The starting design was an 81-residue minibinder set against a DUF3892 domain-containing protein from Pseudomonas.

Target sequence: MTEYYVTAVRHNKEDSRIIALQVRRRILEEQKVGPRVGSSREFIADLISSKTATFKTATYNKQKKFWEAGALVHVVGDNFLSTDRNDETKDNLGELPPF

Starting design: DEDNQPVFDGNQPVGNIAIRVFLQARRVQRRLRRRGIRLSRRQIRRFVRQRFRQGLRAEGLSPADNRATLNAIIEQVLAEQ

In silico complex, binder last:
Amino acid sequence: MTEYYVTAVRHNKEDSRIIALQVRRRILEEQKVGPRVGSSREFIADLISSKTATFKTATYNKQKKFWEAGALVHVVGDNFLSTDRNDETKDNLGELPPF
Amino acid sequence: DEDNQPVFDGNQPVGNIAIRVFLQARRVQRRLRRRGIRLSRRQIRRFVRQRFRQGLRAEGLSPADNRATLNAIIEQVLAEQ
């Protein structure tokens, strides 16, 4: 199963719904991130739901100079993306930068 | 260049060990640099490997299963020097 990091998100300003995610493939043998790829939220949700790929958030720590992996992304409720499996009412990937 | 930086998962024991060892190595480098001393690749590898393997043993984890993480720490410490 292919592993990805979510490093940025784009929200619809009108309803705060996630419309796109910036994802980067996990490069396992080097413990690094792959190139930046923008993808629709619908496609990412489908990959998660079909168990085709897994996604974790990741944030870059500028002071320490490494990426810190966060939590696993789940599809919850009415097709929301969240790192909190118990919060089924909204998208919630924590604080990721826009892109 | 953040694209060439490692990923560590602090929510897992190996990732937590990796972060601690990396920060320890950087602290030593900073201290020695103030004295005009630059560590060789061999010295960095020995320092990092010893501390990383010590941390793995404390958690009952295998060094063989975690070579990629060890190498990532070493390469990042070298790149920061």

The binder's N-terminal loop lay along the target's strands, with P6 and F8 forming backbone hydrogen bonds to target W67, F8 also to A69, and V7 to Q31. Its acidic E2, D3 and D9 paired with target R36, R24 and K56. Binder F8, together with I19 and F22 from helix 1, gathered around target F66, while helix 3 reached target E29, Q31 and K65. All structures and outcomes here came from computation, not experiment. Each trial made replacements in the binder and was compared with the baseline, the best design so far.

Trial 1, D3E with N4S, underperformed the starting design in silico. The longer E3 kept the salt bridge to target R24 but lost the one to R36, resting against G34 and P35 instead. S4 gave up the hydrogen bond to the target's K32 backbone. Either loss could have been responsible.

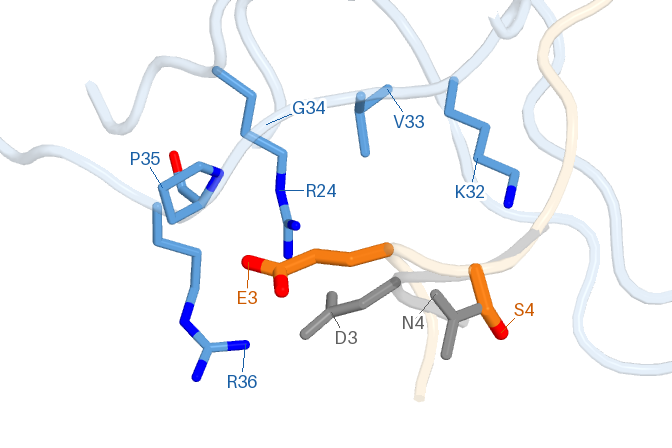
D3E and N4S near target R24, K32 and R36, with old side chains gray, new ones orange and target residues blue. Each close-up shows one of several predicted models, with close polar atoms joined by dashes; the discussion ignores those that don't recur across predictions.

In trial 2, E2D and D3T made the modelled interaction weaker. D2 kept the glutamate's contacts and added a salt bridge to target R24, but neutral T3 only grazed R24 and R36. Extra pairing at position 2 apparently could not substitute for the aspartate at position 3.

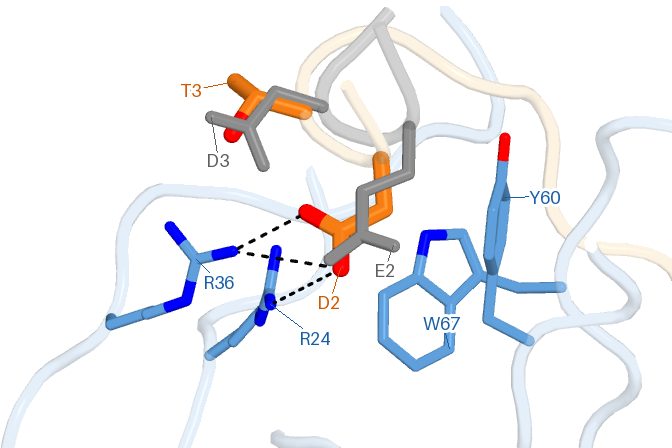
E2D and D3T with target R24, R36, Y60 and W67.

Trial 3 combined F8Y and I19A, and the modelled interface deteriorated sharply. No reliable binding arrangement emerged. Both original side chains had rested on target F66, so adding a hydroxyl to one while truncating the other may have disrupted that hydrophobic cluster.

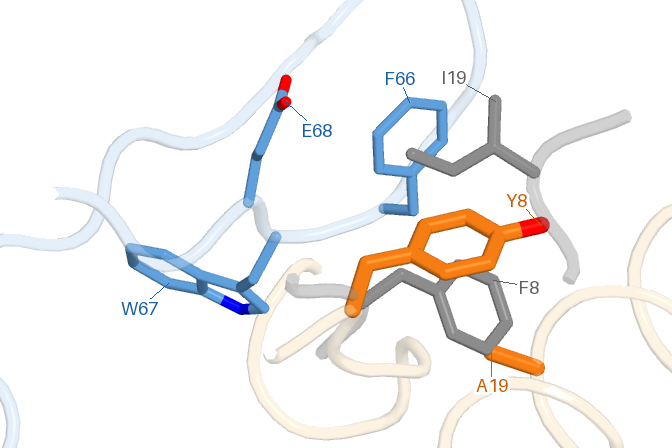
F8Y and I19A beside target F66, W67 and E68.

With F8W and A72K, trial 4 underperformed badly in silico. The binder again could not be placed with confidence. A larger ring beside target F66 or a long, charged side chain beside target Q31 might each have caused crowding.

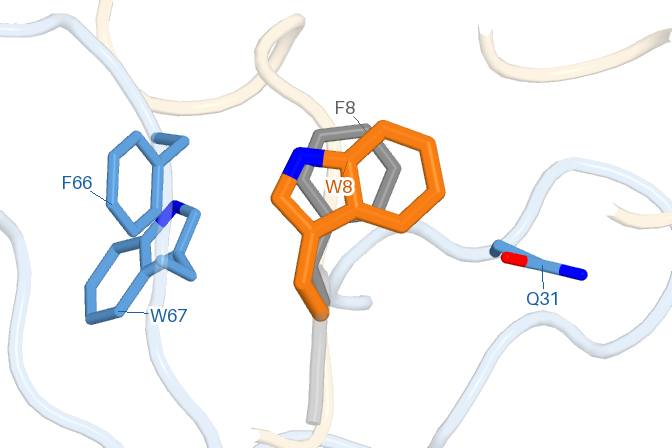
F8W with target Q31, F66 and W67.

Trial 5, N16R plus A72P, improved the modelled interface and became the baseline. Position 16 had no lasting target contact before or after. P72 lay against target E30 as well as the Q31 that alanine had touched, and binder V7 gained packing on Q31, although helix 3 lost its contacts with target K65. A snugger fit around Q31 was a plausible explanation, though neither replacement was tested alone.

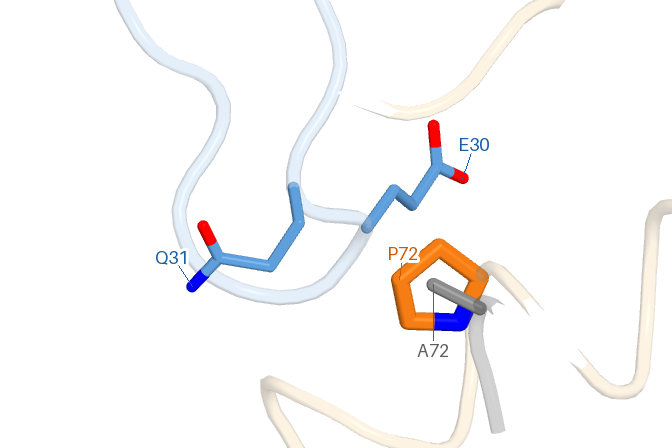
A72P beside target E30 and Q31.

Q5D and N71H, in trial 6, left the modelled interaction much weaker. D5 still lay against target Y60 and K65 and added a hydrogen bond to Y60. Position 71 remained out of steady contact, and binder P72 slipped off target E30. These modest changes did not account for so large a decline.

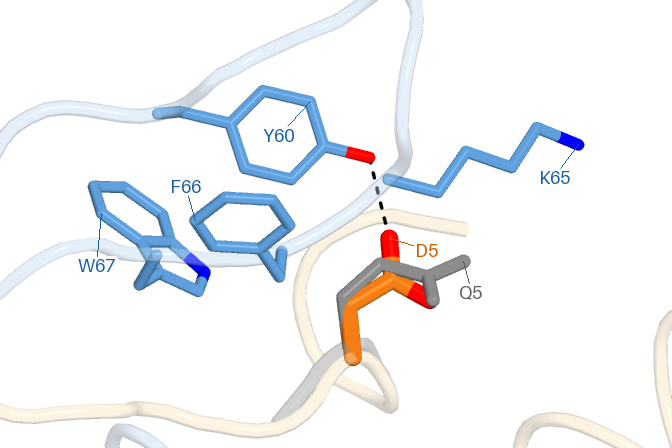
Q5D among target Y60, K65, F66 and W67.

Trial 7 introduced Q5A and G10P, outperformed the baseline in silico and was carried forward. A5 kept contact with target Y60 while releasing K65. P10 settled against target E68, which glycine had hardly reached, and binder N11 gained a hydrogen bond to the target's G70 backbone. Binder P6 recovered its packing on target F66, though R26 lost its bond to the target's K64 backbone. Proline restricts backbone motion and may have steadied the loop, but its share of the gain could not be separated from the alanine's.

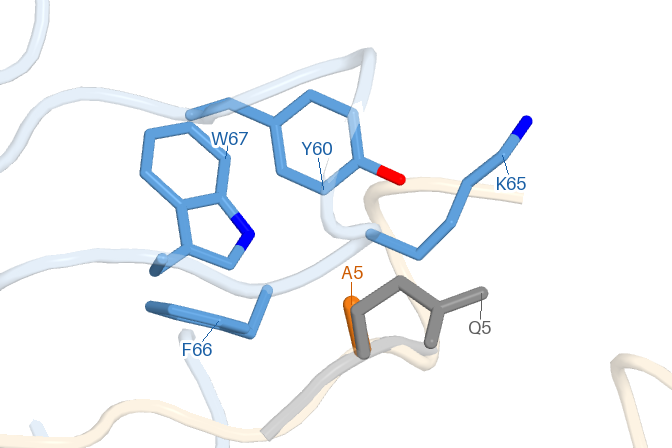
Q5A among target Y60, K65, F66 and W67.

In trial 8, A5L and P72Q caused the modelled interface to deteriorate markedly. L5 reached target K65 as well as Y60, but neighbouring P6 came off target F66. Q72 merely brushed the target's Q31, where proline had packed. Compact side chains seemed better suited to one or both sites.

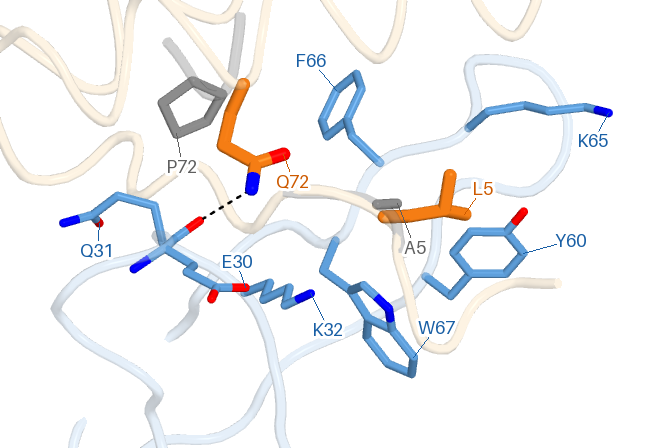
A5L and P72Q with target E30, Q31, K32, Y60 and K65.

Trial 9, V7M with F8E, underperformed heavily in silico. It yielded no dependable model of the complex. Valine's branched side chain favors an extended backbone and had fitted against target Y5, K32 and W67. Methionine was longer and more flexible, while glutamate put a charge where phenylalanine had met target F66.

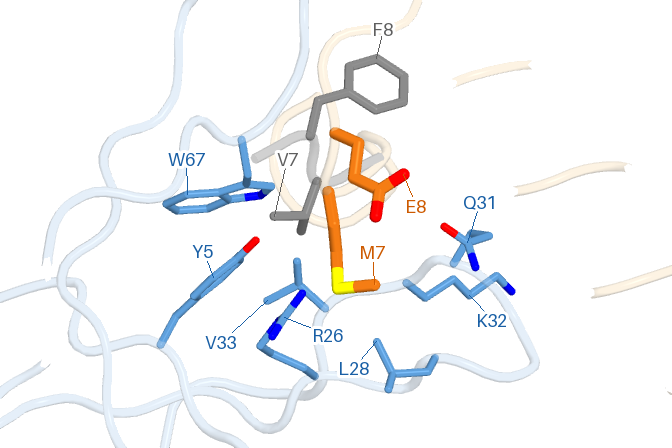
V7M and F8E with target Y5, Q31, K32 and W67.

The modelled interaction got weaker with E2K and F8Y in trial 10. K2 still touched target Y60 and W67, but the charge reversal removed the salt bridge to R36. Y8 preserved the phenylalanine's contacts, although binder P10 left target E68. Tyrosine was therefore compatible with docking here, suggesting that I19A had contributed to the result of trial 3, albeit on a different baseline.

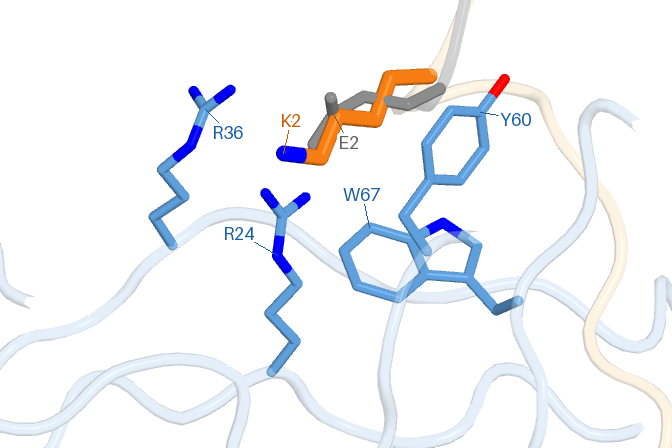
E2K near target R24, R36, Y60 and W67.

For trial 11, F8M and E80A, the modelled interface deteriorated substantially. M8 kept the backbone bonds and still touched target F66, but lacked a flat ring to lay against it. A80 lost contact with target K65, and binder N11 lost its bond to target G70.

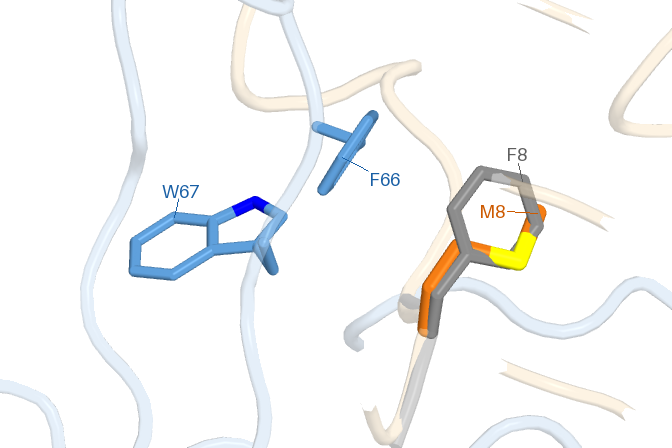
F8M beside target F66 and W67.

Trial 12 paired I19F with E80L and greatly weakened the modelled interaction. F19 stayed on target F66, but binder F22 lost contact with that residue and L23 with target K64, as though the bulkier ring had displaced helix 1. L80 also left target K65, so the blame could have been shared.

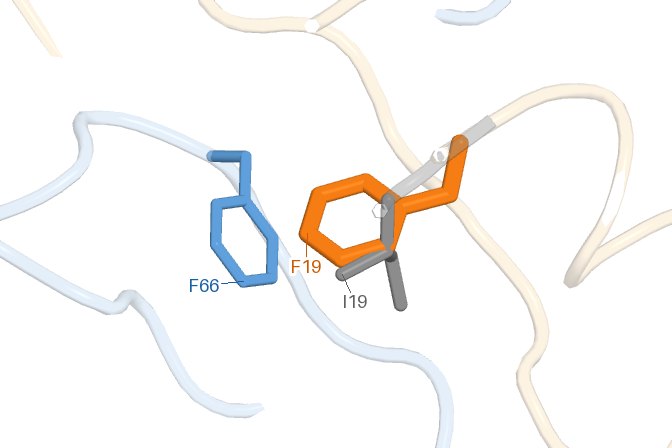
I19F beside target F66.

F8E and P10S together underperformed by a wide margin in silico in trial 13. E8 kept the backbone bonds but set a carboxylate against hydrophobic target F66, from which binder F22 withdrew. S10 lost the proline's contact with target E68, and binder N11 let go of target G70. That this variant still docked hinted that V7M had played a part in trial 9.

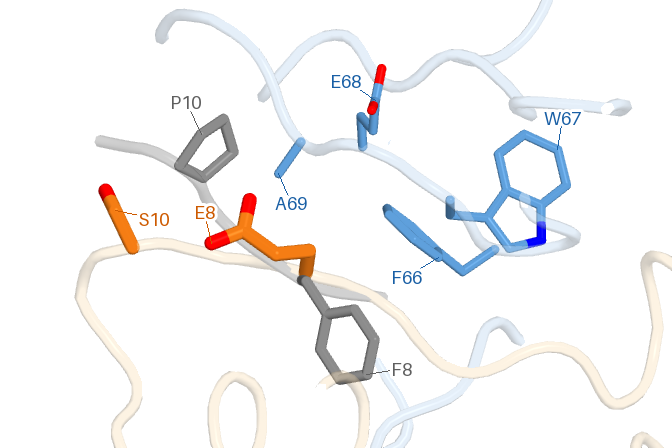
F8E and P10S with target F66, W67, E68 and A69.

In trial 14, F8L and R26Y made the modelled interaction far weaker. L8 retained the phenylalanine's partners, and Y26 had no stable contact where arginine had only skimmed target K64 and K65. The contacts gave little explanation, though leucine may have filled the space beside target F66 less well than an aromatic ring.

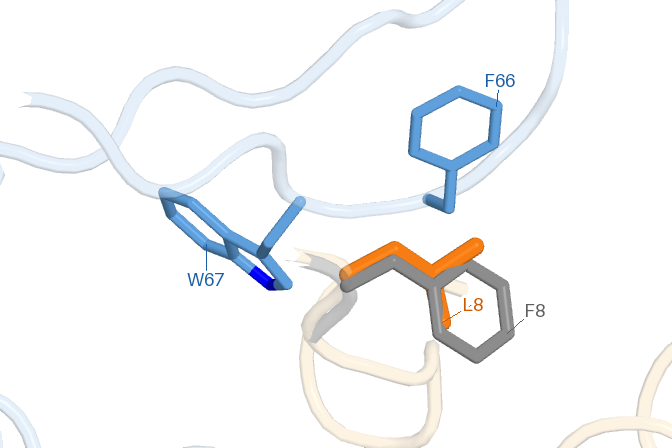
F8L beside target F66 and W67.

Trial 15 brought V7Y and T69L, and the modelled interface deteriorated severely. No trustworthy placement was found. T69 had been only marginally in touch with target Q31, whereas V7 sat at the centre of the interface. As with methionine, the larger side chain at position 7 was the likelier cause.

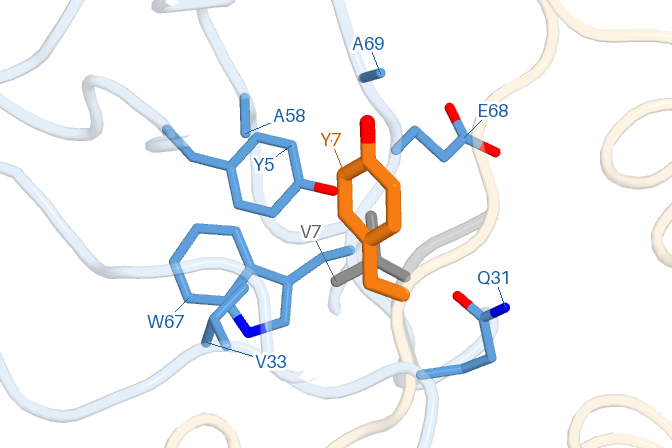
V7Y among target Y5, Q31, V33 and W67.

With F22L and A68R in trial 16, the modelled interaction got stronger, and this design became the baseline. L22 maintained the packing on target F66. R68 reached target L28, where alanine had only grazed Q31, a reminder that arginine's long aliphatic stem can pack against hydrophobic groups. Binder R26 regained its bond to the target's K64 backbone, while L23 and E80 lost their contacts. The gain belonged to the pair.

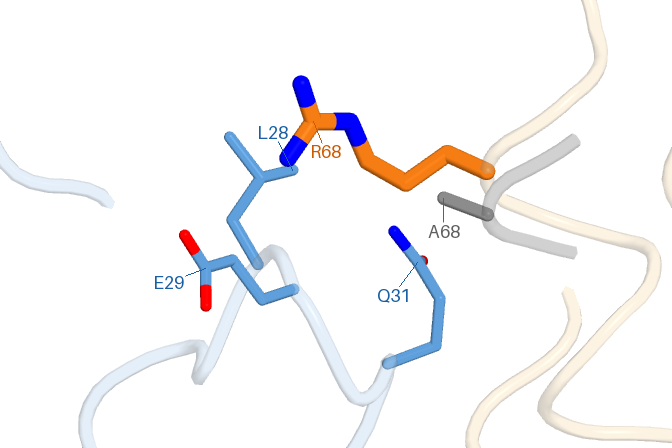
A68R near target L28, E29 and Q31.

Trial 17, D3N plus A5V, underperformed in silico. N3 exchanged the salt bridges to target R24 and R36 for a hydrogen bond to R24. V5 touched more of the target, adding K65 and F66, but binder P6 came off F66, as it had with L5. Lost charge and crowding were both plausible costs.

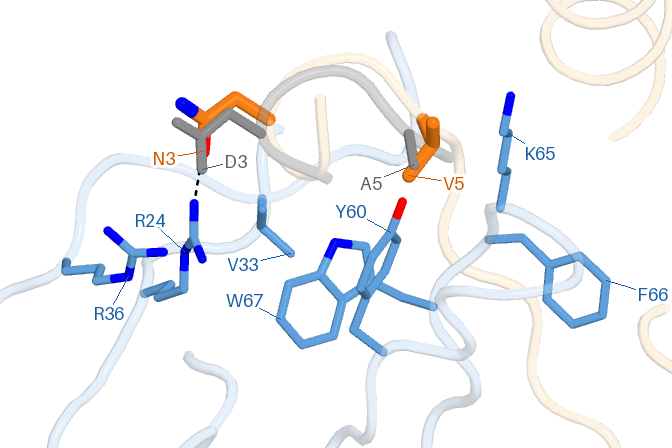
D3N and A5V with target R24, R36, Y60, K65 and F66.

R26Q and E59A weakened the modelled interaction in trial 18. Q26 preserved the hydrogen bond to the target's K64 backbone, position 59 stayed away from the interface, and binder L23, T69 and E80 even gained contacts. The contacts did not explain this result.

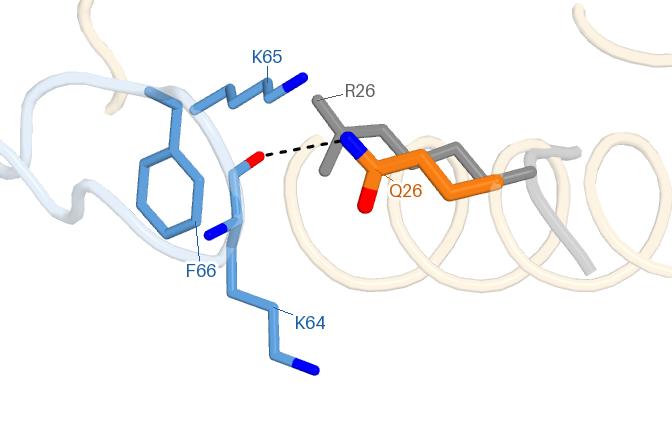
R26Q near target K64, K65 and F66.

The best design overall was that of trial 16, which carried Q5A, G10P, N16R, F22L, A68R and A72P. It far outperformed the starting design in silico, with a confidently predicted interface.

Final design: DEDNAPVFDPNQPVGRIAIRVLLQARRVQRRLRRRGIRLSRRQIRRFVRQRFRQGLRAEGLSPADNRRTLNPIIEQVLAEQ

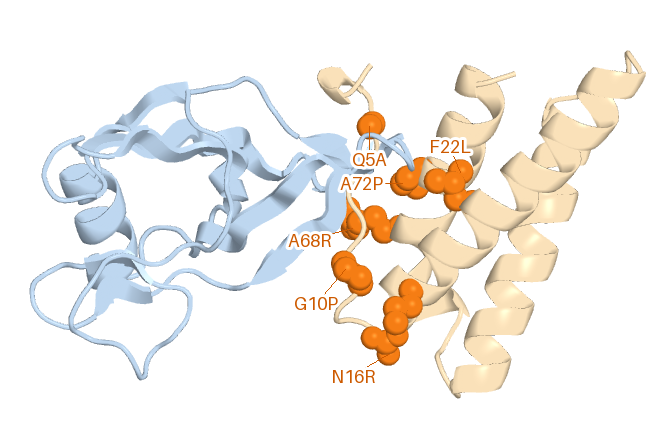
The final complex, with the target pale blue, the binder pale orange and side chains that differ from the start as orange spheres.

For this target, the predictions favored an extended binder loop at positions 6 to 8, hydrogen-bonded through its backbone to target Q31, W67 and A69. They favored valine at 7 and phenylalanine at 8, with I19 and L22 completing a hydrophobic cluster around target F66. Acidic E2 and D3 suited target R24 and R36, and D9, never varied, paired with target K56. The preferred combinations also held a small alanine at 5 against target Y60, prolines at 10 and 72 against target E68 and Q31, and arginines at 26 and 68 reaching target K64 and L28. Because replacements came in pairs, these individual preferences remained inferences. The predictions argued against enlarging positions 5 or 7, replacing F8, resizing I19, or removing negative charge near the target's arginines.